Fitting a minibinder to a bacterial glutaredoxin

A methionine offers its flexible, greasy side chain from a helix of the glutaredoxin of Flavonifractor plautii. That helix and the strands and loops beside it form the site for our 89-residue minibinder. Every structure and binding effect here is computed, and none has been measured.

The target sequence: MAIKVYGSNICPGTMRFVSILTAHGIMPQFINVTGSIDHLKEFITFRDTSPLYDGMRGSGAIGFPLVQLEDGTYTRDVNTVLAGLGIDEKMEFSK

The starting binder: SHYYLQNERLLRLYNEIGAAFIKGDKEGFKKKVENFLKELKKVYGDDFKETAREFRRDATNLIRQIADDKERAEKFIEILKEVVKEALN

The two are predicted to dock like this:
Amino acid sequence: MAIKVYGSNICPGTMRFVSILTAHGIMPQFINVTGSIDHLKEFITFRDTSPLYDGMRGSGAIGFPLVQLEDGTYTRDVNTVLAGLGIDEKMEFSK
Amino acid sequence: SHYYLQNERLLRLYNEIGAAFIKGDKEGFKKKVENFLKELKKVYGDDFKETAREFRRDATNLIRQIADDKERAEKFIEILKEVVKEALN
Repeated sequence: MAIKVYGSNICPGTMRFVSILTAHGIMPQFINVTGSIDHLKEFITFRDTSPLYDGMRGSGAIGFPLVQLEDGTYTRDVNTVLAGLGIDEKMEFSK
Repeated sequence: SHYYLQNERLLRLYNEIGAAFIKGDKEGFKKKVENFLKELKKVYGDDFKETAREFRRDATNLIRQIADDKERAEKFIEILKEVVKEALN
């Protein structure tokens, strides 16, 4: 089961994360929510109730990327994902 | 914009351009841009030139946003612009 990345092709954080994974030979399933209404509904349904988005709902922040690991667990912590894959690149987020 | 990335194959090829940039692989980057443009032309036919100009703008922005070194980003953007220029002739 591949790593799933929920995000958007117009989100720089999403694209940098996917590009880093691809550069290291890890091919995620990219769930591009701006390319499919069904993908968008899937993401919003998760975001509506997940504790990962506590404090973010209502702020206007989207919370991309969202990562589903191969064991089915979800995280928004992309640097922990990269470290767990043995990738020593780190992402810094713009404000 | 970015409408051409609703096509899953084009999205995959677009991601490969970003990956080649991250690797710092100039020849690989050039080839990935060429491969993207070949597929774009196949999909868009008569609309290719307009869509390729949009891609050039979008990919330039991507490289600047994912780069941590401005000088390197501009060198790769120069390669991108030259490949697109050739494809538009």

A script picks the mutations and applies each set to the running best, initially the starting design. Mutated residues always belong to the binder, and the residues they touch belong to the target.

The first candidate has glutamate in place of Leu5, leucine in place of Lys23 and alanine in place of Ile66, which touch the target's Asn9, Ala23 and Arg16 respectively. Would it lose grip? Yes, its predicted grip loosens sharply. No reliable pose emerges, though stripping greasy surface from positions 5 and 66 may contribute.

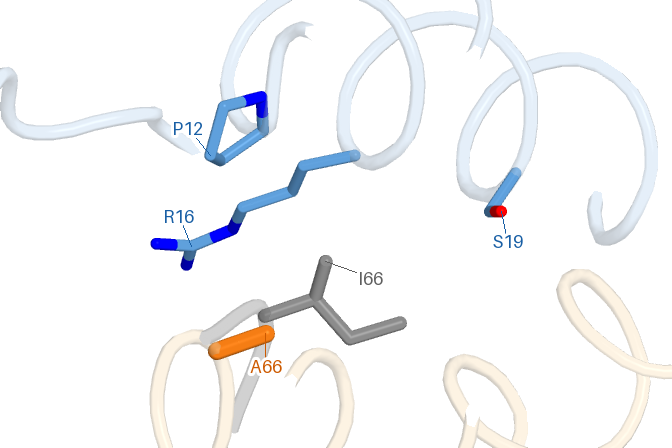
Alanine in place of Ile66, overlaid on the earlier pose near Pro12, Arg16 and Ser19, with the old side chain gray, the new one orange and target residues blue. In every panel, a dashed line is a polar contact in that particular model; a bond that most other predictions lack is treated as absent in the text.

Tyr14 rests on the target's Met15. Would glutamate in its place, with isoleucine in place of Lys23 (on Ala23) and glycine in place of Ile66 (on Arg16), be a gain or a loss? A large predicted loss, with the binder's placement uncertain. A charge probably suits methionine poorly, and glycine can destabilize a helix.

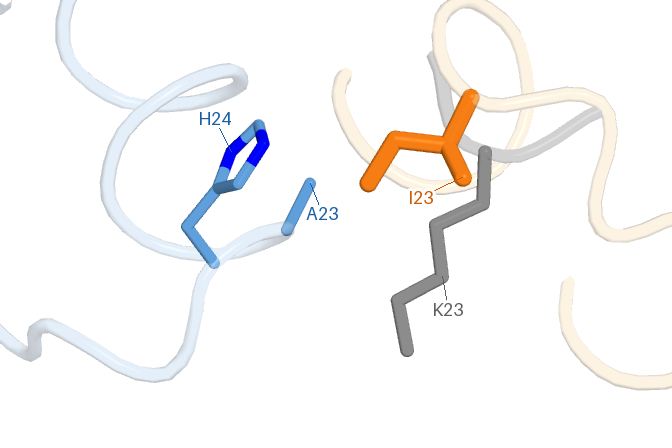
Isoleucine in place of Lys23, overlaid on the earlier pose near target Ala23 and His24.

Ile22 lies against the target's Ile20 and Ala23, and Leu62 against Met15. With alanine in place of Ile22 and arginine in place of Leu62, is binding worse? Yes, it is predicted to be far worse. There is no dependable pose, but both mutations plausibly sacrifice hydrophobic contact.

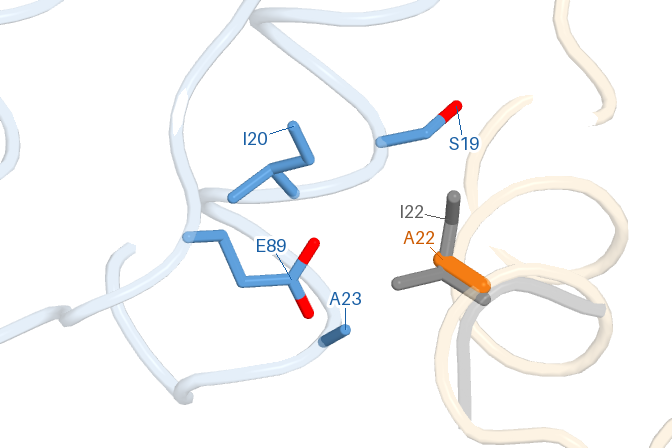
Alanine in place of Ile22, overlaid on the earlier pose near target Ser19, Ile20 and Ala23.

Next come valine in place of Ala19, which meets the target's Thr22 and Ala23, leucine in place of Ile22 (on Ile20 and Ala23), and aspartate in place of Gln65 (on Pro12). Does the grip slip? Yes, the modelled grip loosens. The pose is doubtful, though branched valine may crowd the target helix.

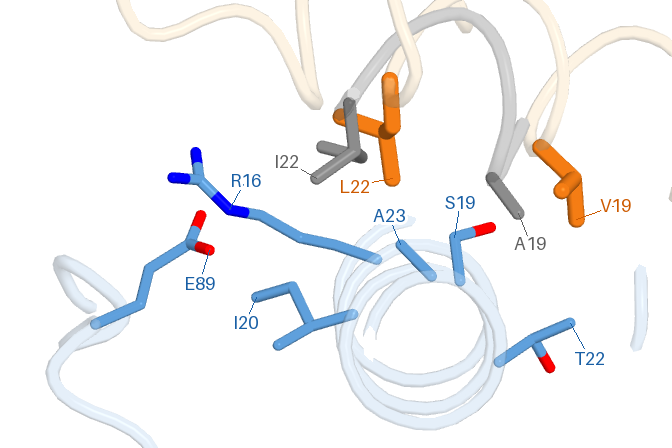
Leucine in place of Ile22 and valine in place of Ala19, near target Ile20, Thr22 and Ala23.

On the binder's third helix, Gln65 touches Pro12 and Ile66 touches Arg16. Is methionine in place of Gln65, with arginine in place of Ile66, a gain or a loss? A heavy computed loss, without a trustworthy pose. The new arginine might repel the target's own.

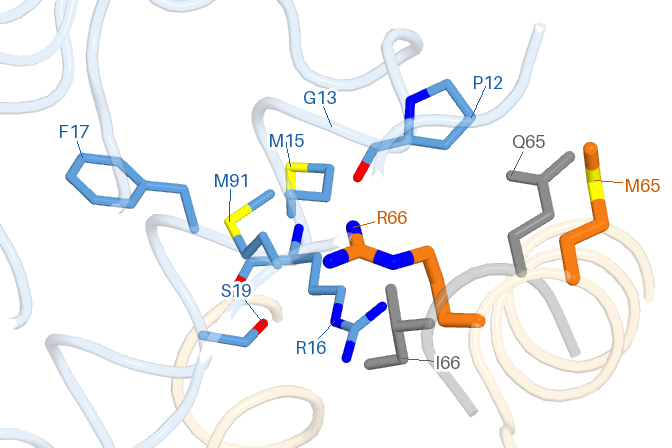
Arginine in place of Ile66 and methionine in place of Gln65, overlaid on the earlier pose near target Pro12, Met15 and Arg16.

His2, in the binder's opening loop, touches the target's Ile10. Does glutamate in its place, with isoleucine in place of Gln65 (on Pro12), do worse than the running best? Yes, predicted binding is worse. The pose is too uncertain to show why.

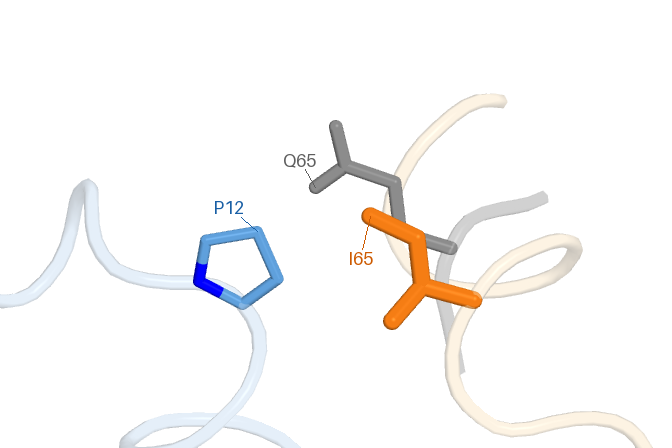
Isoleucine in place of Gln65, near target Pro12.

Now take glutamine in place of Leu5 (on Asn9), threonine in place of Gly18 (grazing Ser19) and tryptophan in place of Ala19 (on Thr22 and Ala23). Would the binder lose its hold? Yes, the modelled hold is far weaker, and no pose is convincing. Tryptophan may be too bulky where the helices meet.

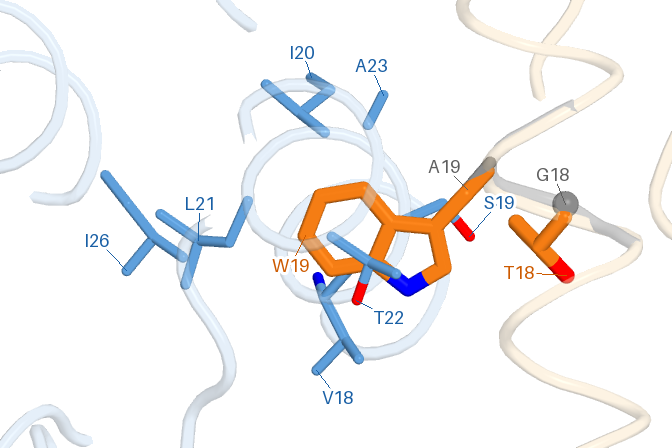
Tryptophan in place of Ala19 and threonine in place of Gly18, overlaid on the earlier pose near target Ser19, Thr22 and Ala23.

Another candidate has glycine in place of Ala19, facing Thr22 and Ala23, and lysine in place of Glu34, which has no lasting target contact. Gain or loss? A large predicted gain, making this the running best. Gly19 only brushes the target's Ser19, Thr22 and Ala23, while binder Ile22 picks up Ser19 and Ile66 picks up Met15. Removing a methyl group probably lets the helices settle closer. Lys34 stays off the interface, though an indirect contribution remains possible.

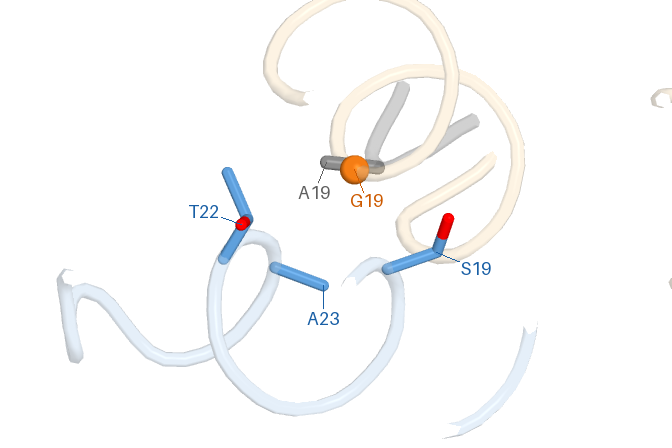
Glycine in place of Ala19, near target Ser19, Thr22 and Ala23.

Leu11 lies on the target's strand residues Phe30 and Asn32. With glutamine in its place and tyrosine in place of His2 (on Ile10), is binding worse? No, it is predicted to be far better, and both mutations carry forward. Tyr2 covers Asn9 as well as Ile10, and Gln11 hydrogen-bonds to Asn9 while keeping Phe30. Binder Gln6 gains a hydrogen bond to the Gly35 backbone, and Leu5 leaves Asn9. This partly polar edge seems to suit side chains that can both pack and hydrogen-bond.

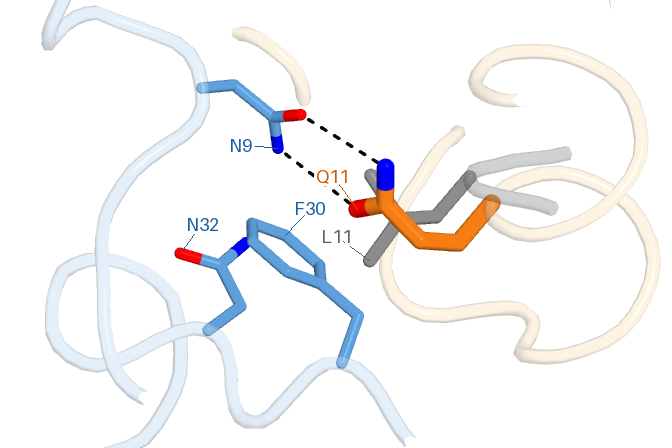
Glutamine in place of Leu11, near target Asn9, Phe30 and Asn32.

Asn15 touches the target's Val18 and makes a backbone hydrogen bond with Thr22, while Lys23 now only grazes Ala23. Would alanine in place of Asn15 and methionine in place of Lys23 loosen the grip? Yes, the computed grip loosens. Met23 settles on Ala23, but Ala15 loses the hydrogen bond and hardly reaches Val18, and binder Ile22 leaves Ile20. Alanine likely leaves a gap.

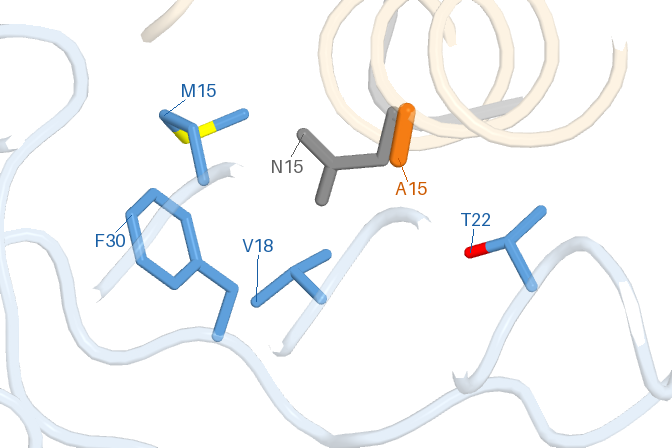
Alanine in place of Asn15, near target Met15, Val18, Thr22 and Phe30.

What about glutamate in place of Arg12 (on Met27), glutamine in place of Lys23 (grazing Ala23) and glutamate in place of Asp68 (grazing Arg16): gain or loss? Neither, by prediction, so the running best stands. Glu68 forms a salt bridge with Arg16 and Gln23 hydrogen-bonds to the Ala23 backbone, but Glu12 nearly loses Met27 and binder Ile22 leaves Ile20. Lost packing may offset the new polar bonds.

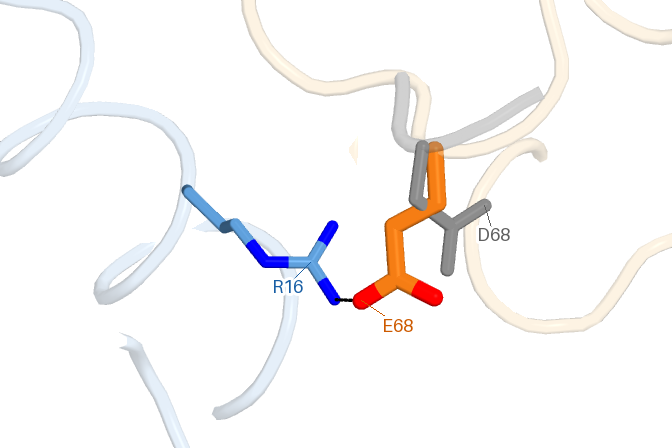
Glutamate in place of Asp68, near target Arg16.

Is a candidate with phenylalanine in place of Tyr14 (on Met15) and aspartate in place of Glu16 (on Met27) worse than the running best? Yes, its modelled binding is worse. Phe14 keeps Met15 and binder Leu5 regains Asn9, but Asp16 only skims Thr22 and Met27. The shorter reach or the missing tyrosine hydroxyl could be responsible.

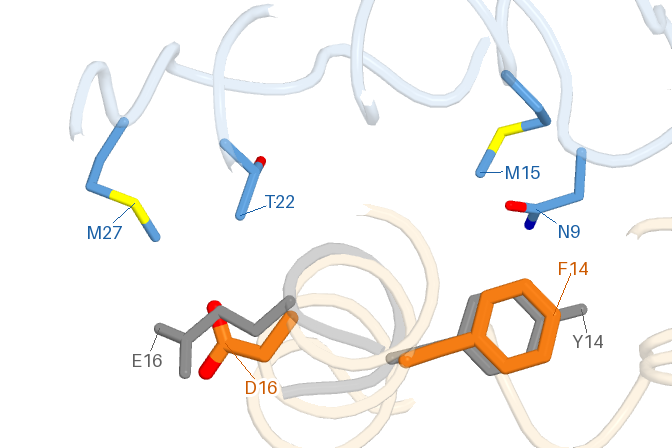
Phenylalanine in place of Tyr14 and aspartate in place of Glu16, near target Asn9, Met15, Thr22 and Met27.

Consider leucine in place of Asn15 (on Val18 and Thr22), leucine in place of Glu16 (on Met27) and threonine in place of Leu62 (on Met15). Does the binder lose grip? No, its predicted grip tightens, and this becomes the running best. Leu15 adds Phe30 while keeping Val18 and the backbone bond to Thr22. Leu16 spans Thr22 and Met27, and Thr62 retains Met15. Binder Leu5 returns to Asn9 as Gln11 loses its hydrogen bond there. The leucines likely suit this greasy patch, though the three mutations share the credit.

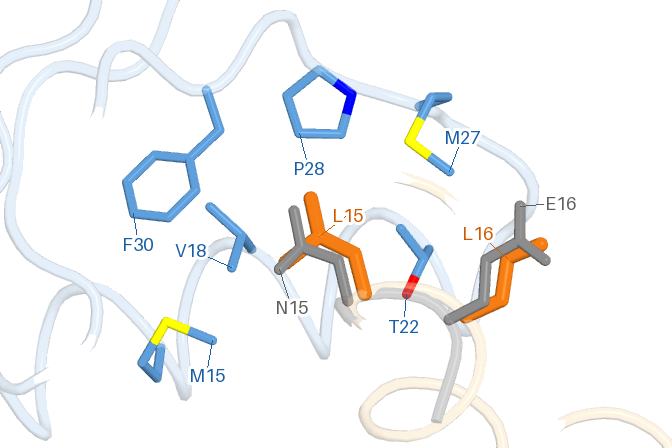
Leucines in place of Asn15 and Glu16, near target Val18, Thr22, Met27 and Phe30.

Leu15 now sits on Val18 and Phe30, and both it and Gly19 make backbone hydrogen bonds with the target's Thr22. Would tyrosine in place of Leu15 and lysine in place of Gly19 be a gain or a loss? A large computed loss, with no credible pose. Added bulk probably wedges the helices apart.

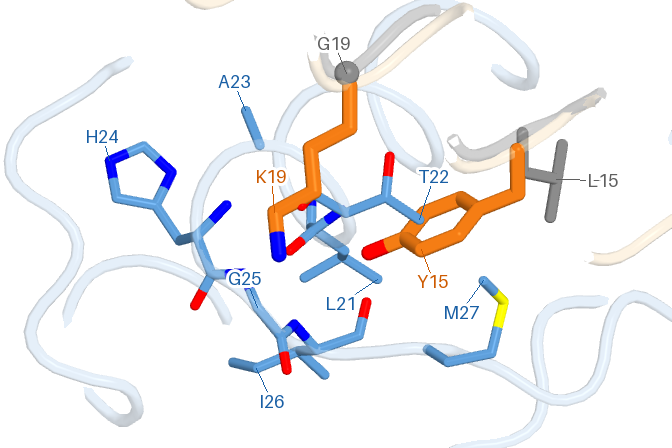
Tyrosine in place of Leu15 and lysine in place of Gly19, overlaid on the earlier pose near target Thr22, Ala23 and Met27.

With threonine in place of that same Leu15 and leucine in place of Gly18 (grazing Ser19), is binding worse? Yes, the prediction is worse. Thr15 keeps Val18 and the Thr22 bond but misses Phe30, and Leu18 makes only glancing contact. Binder Gly19 loses its bond to Thr22, although Gln11 regains its bond to Asn9. The smaller threonine seems to underfill the patch.

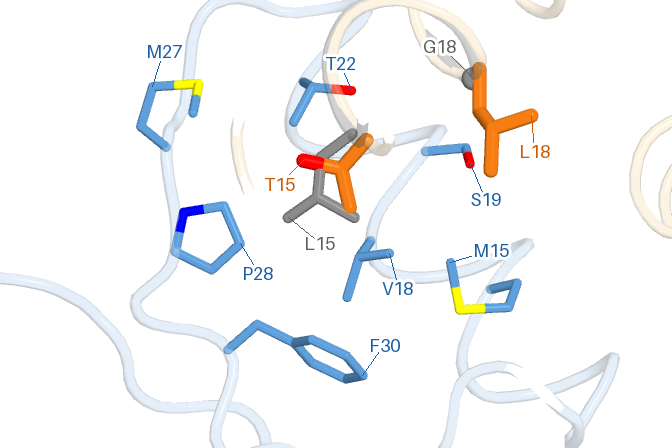
Threonine in place of Leu15 and leucine in place of Gly18, near target Val18, Ser19, Thr22 and Phe30.

Leu16 covers the target's Thr22 and Met27, while Ile66 covers Met15 and Arg16. Would phenylalanine in place of Leu16 and alanine in place of Ile66 cost grip? Yes, the expected grip loosens. Phe16 keeps only Met27, and Ala66 holds Arg16 but loses Met15. Binder Leu15 shifts from Phe30 to Met27, and Leu5 leaves Asn9. Thinner hydrophobic coverage is a likely cause.

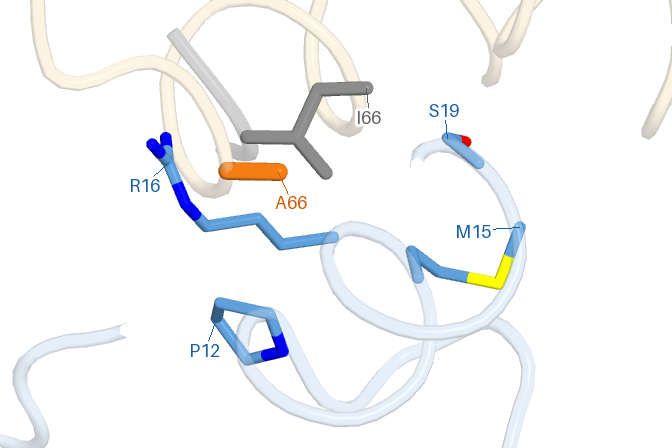
Alanine in place of Ile66, near target Pro12, Met15, Arg16 and Ser19.

The best design overall carries Tyr2, Gln11, Leu15, Leu16, Gly19, Lys34 and Thr62. It is predicted to bind far better than the start, with a confidently modelled interface.

Its sequence: SYYYLQNERLQRLYLLIGGAFIKGDKEGFKKKVKNFLKELKKVYGDDFKETAREFRRDATNTIRQIADDKERAEKFIEILKEVVKEALN

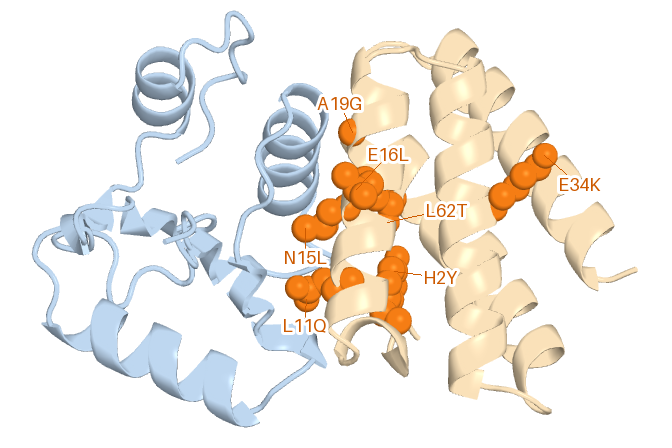
The final complex, with the target pale blue, the binder pale orange and side chains that differ from the start as orange spheres.

So what does this target want? The predictions favor a close approach to its helix, with glycine at binder position 19 making a backbone hydrogen bond to Thr22. They favor medium hydrophobic side chains nearby: Leu15 on the target's Val18 and Phe30, Leu16 on Thr22 and Met27, and Ile22 on Ser19, Ile20 and Ala23. The target's Met15 is best covered by uncharged residues, here Tyr14, Thr62 and Ile66. At the edges, the favored design sets Tyr2 against Asn9 and Ile10, Gln11 against Phe30, and Asp68 in a salt bridge with Arg16.

Since every mutation came with others, the cautions are inferences. The predictions argue against bulk at binder position 19, small or aromatic replacements for Leu15, shrinking Ile22 or Ile66, new charges around the target's Met15, and counting on extra polar bonds that come at the cost of packing.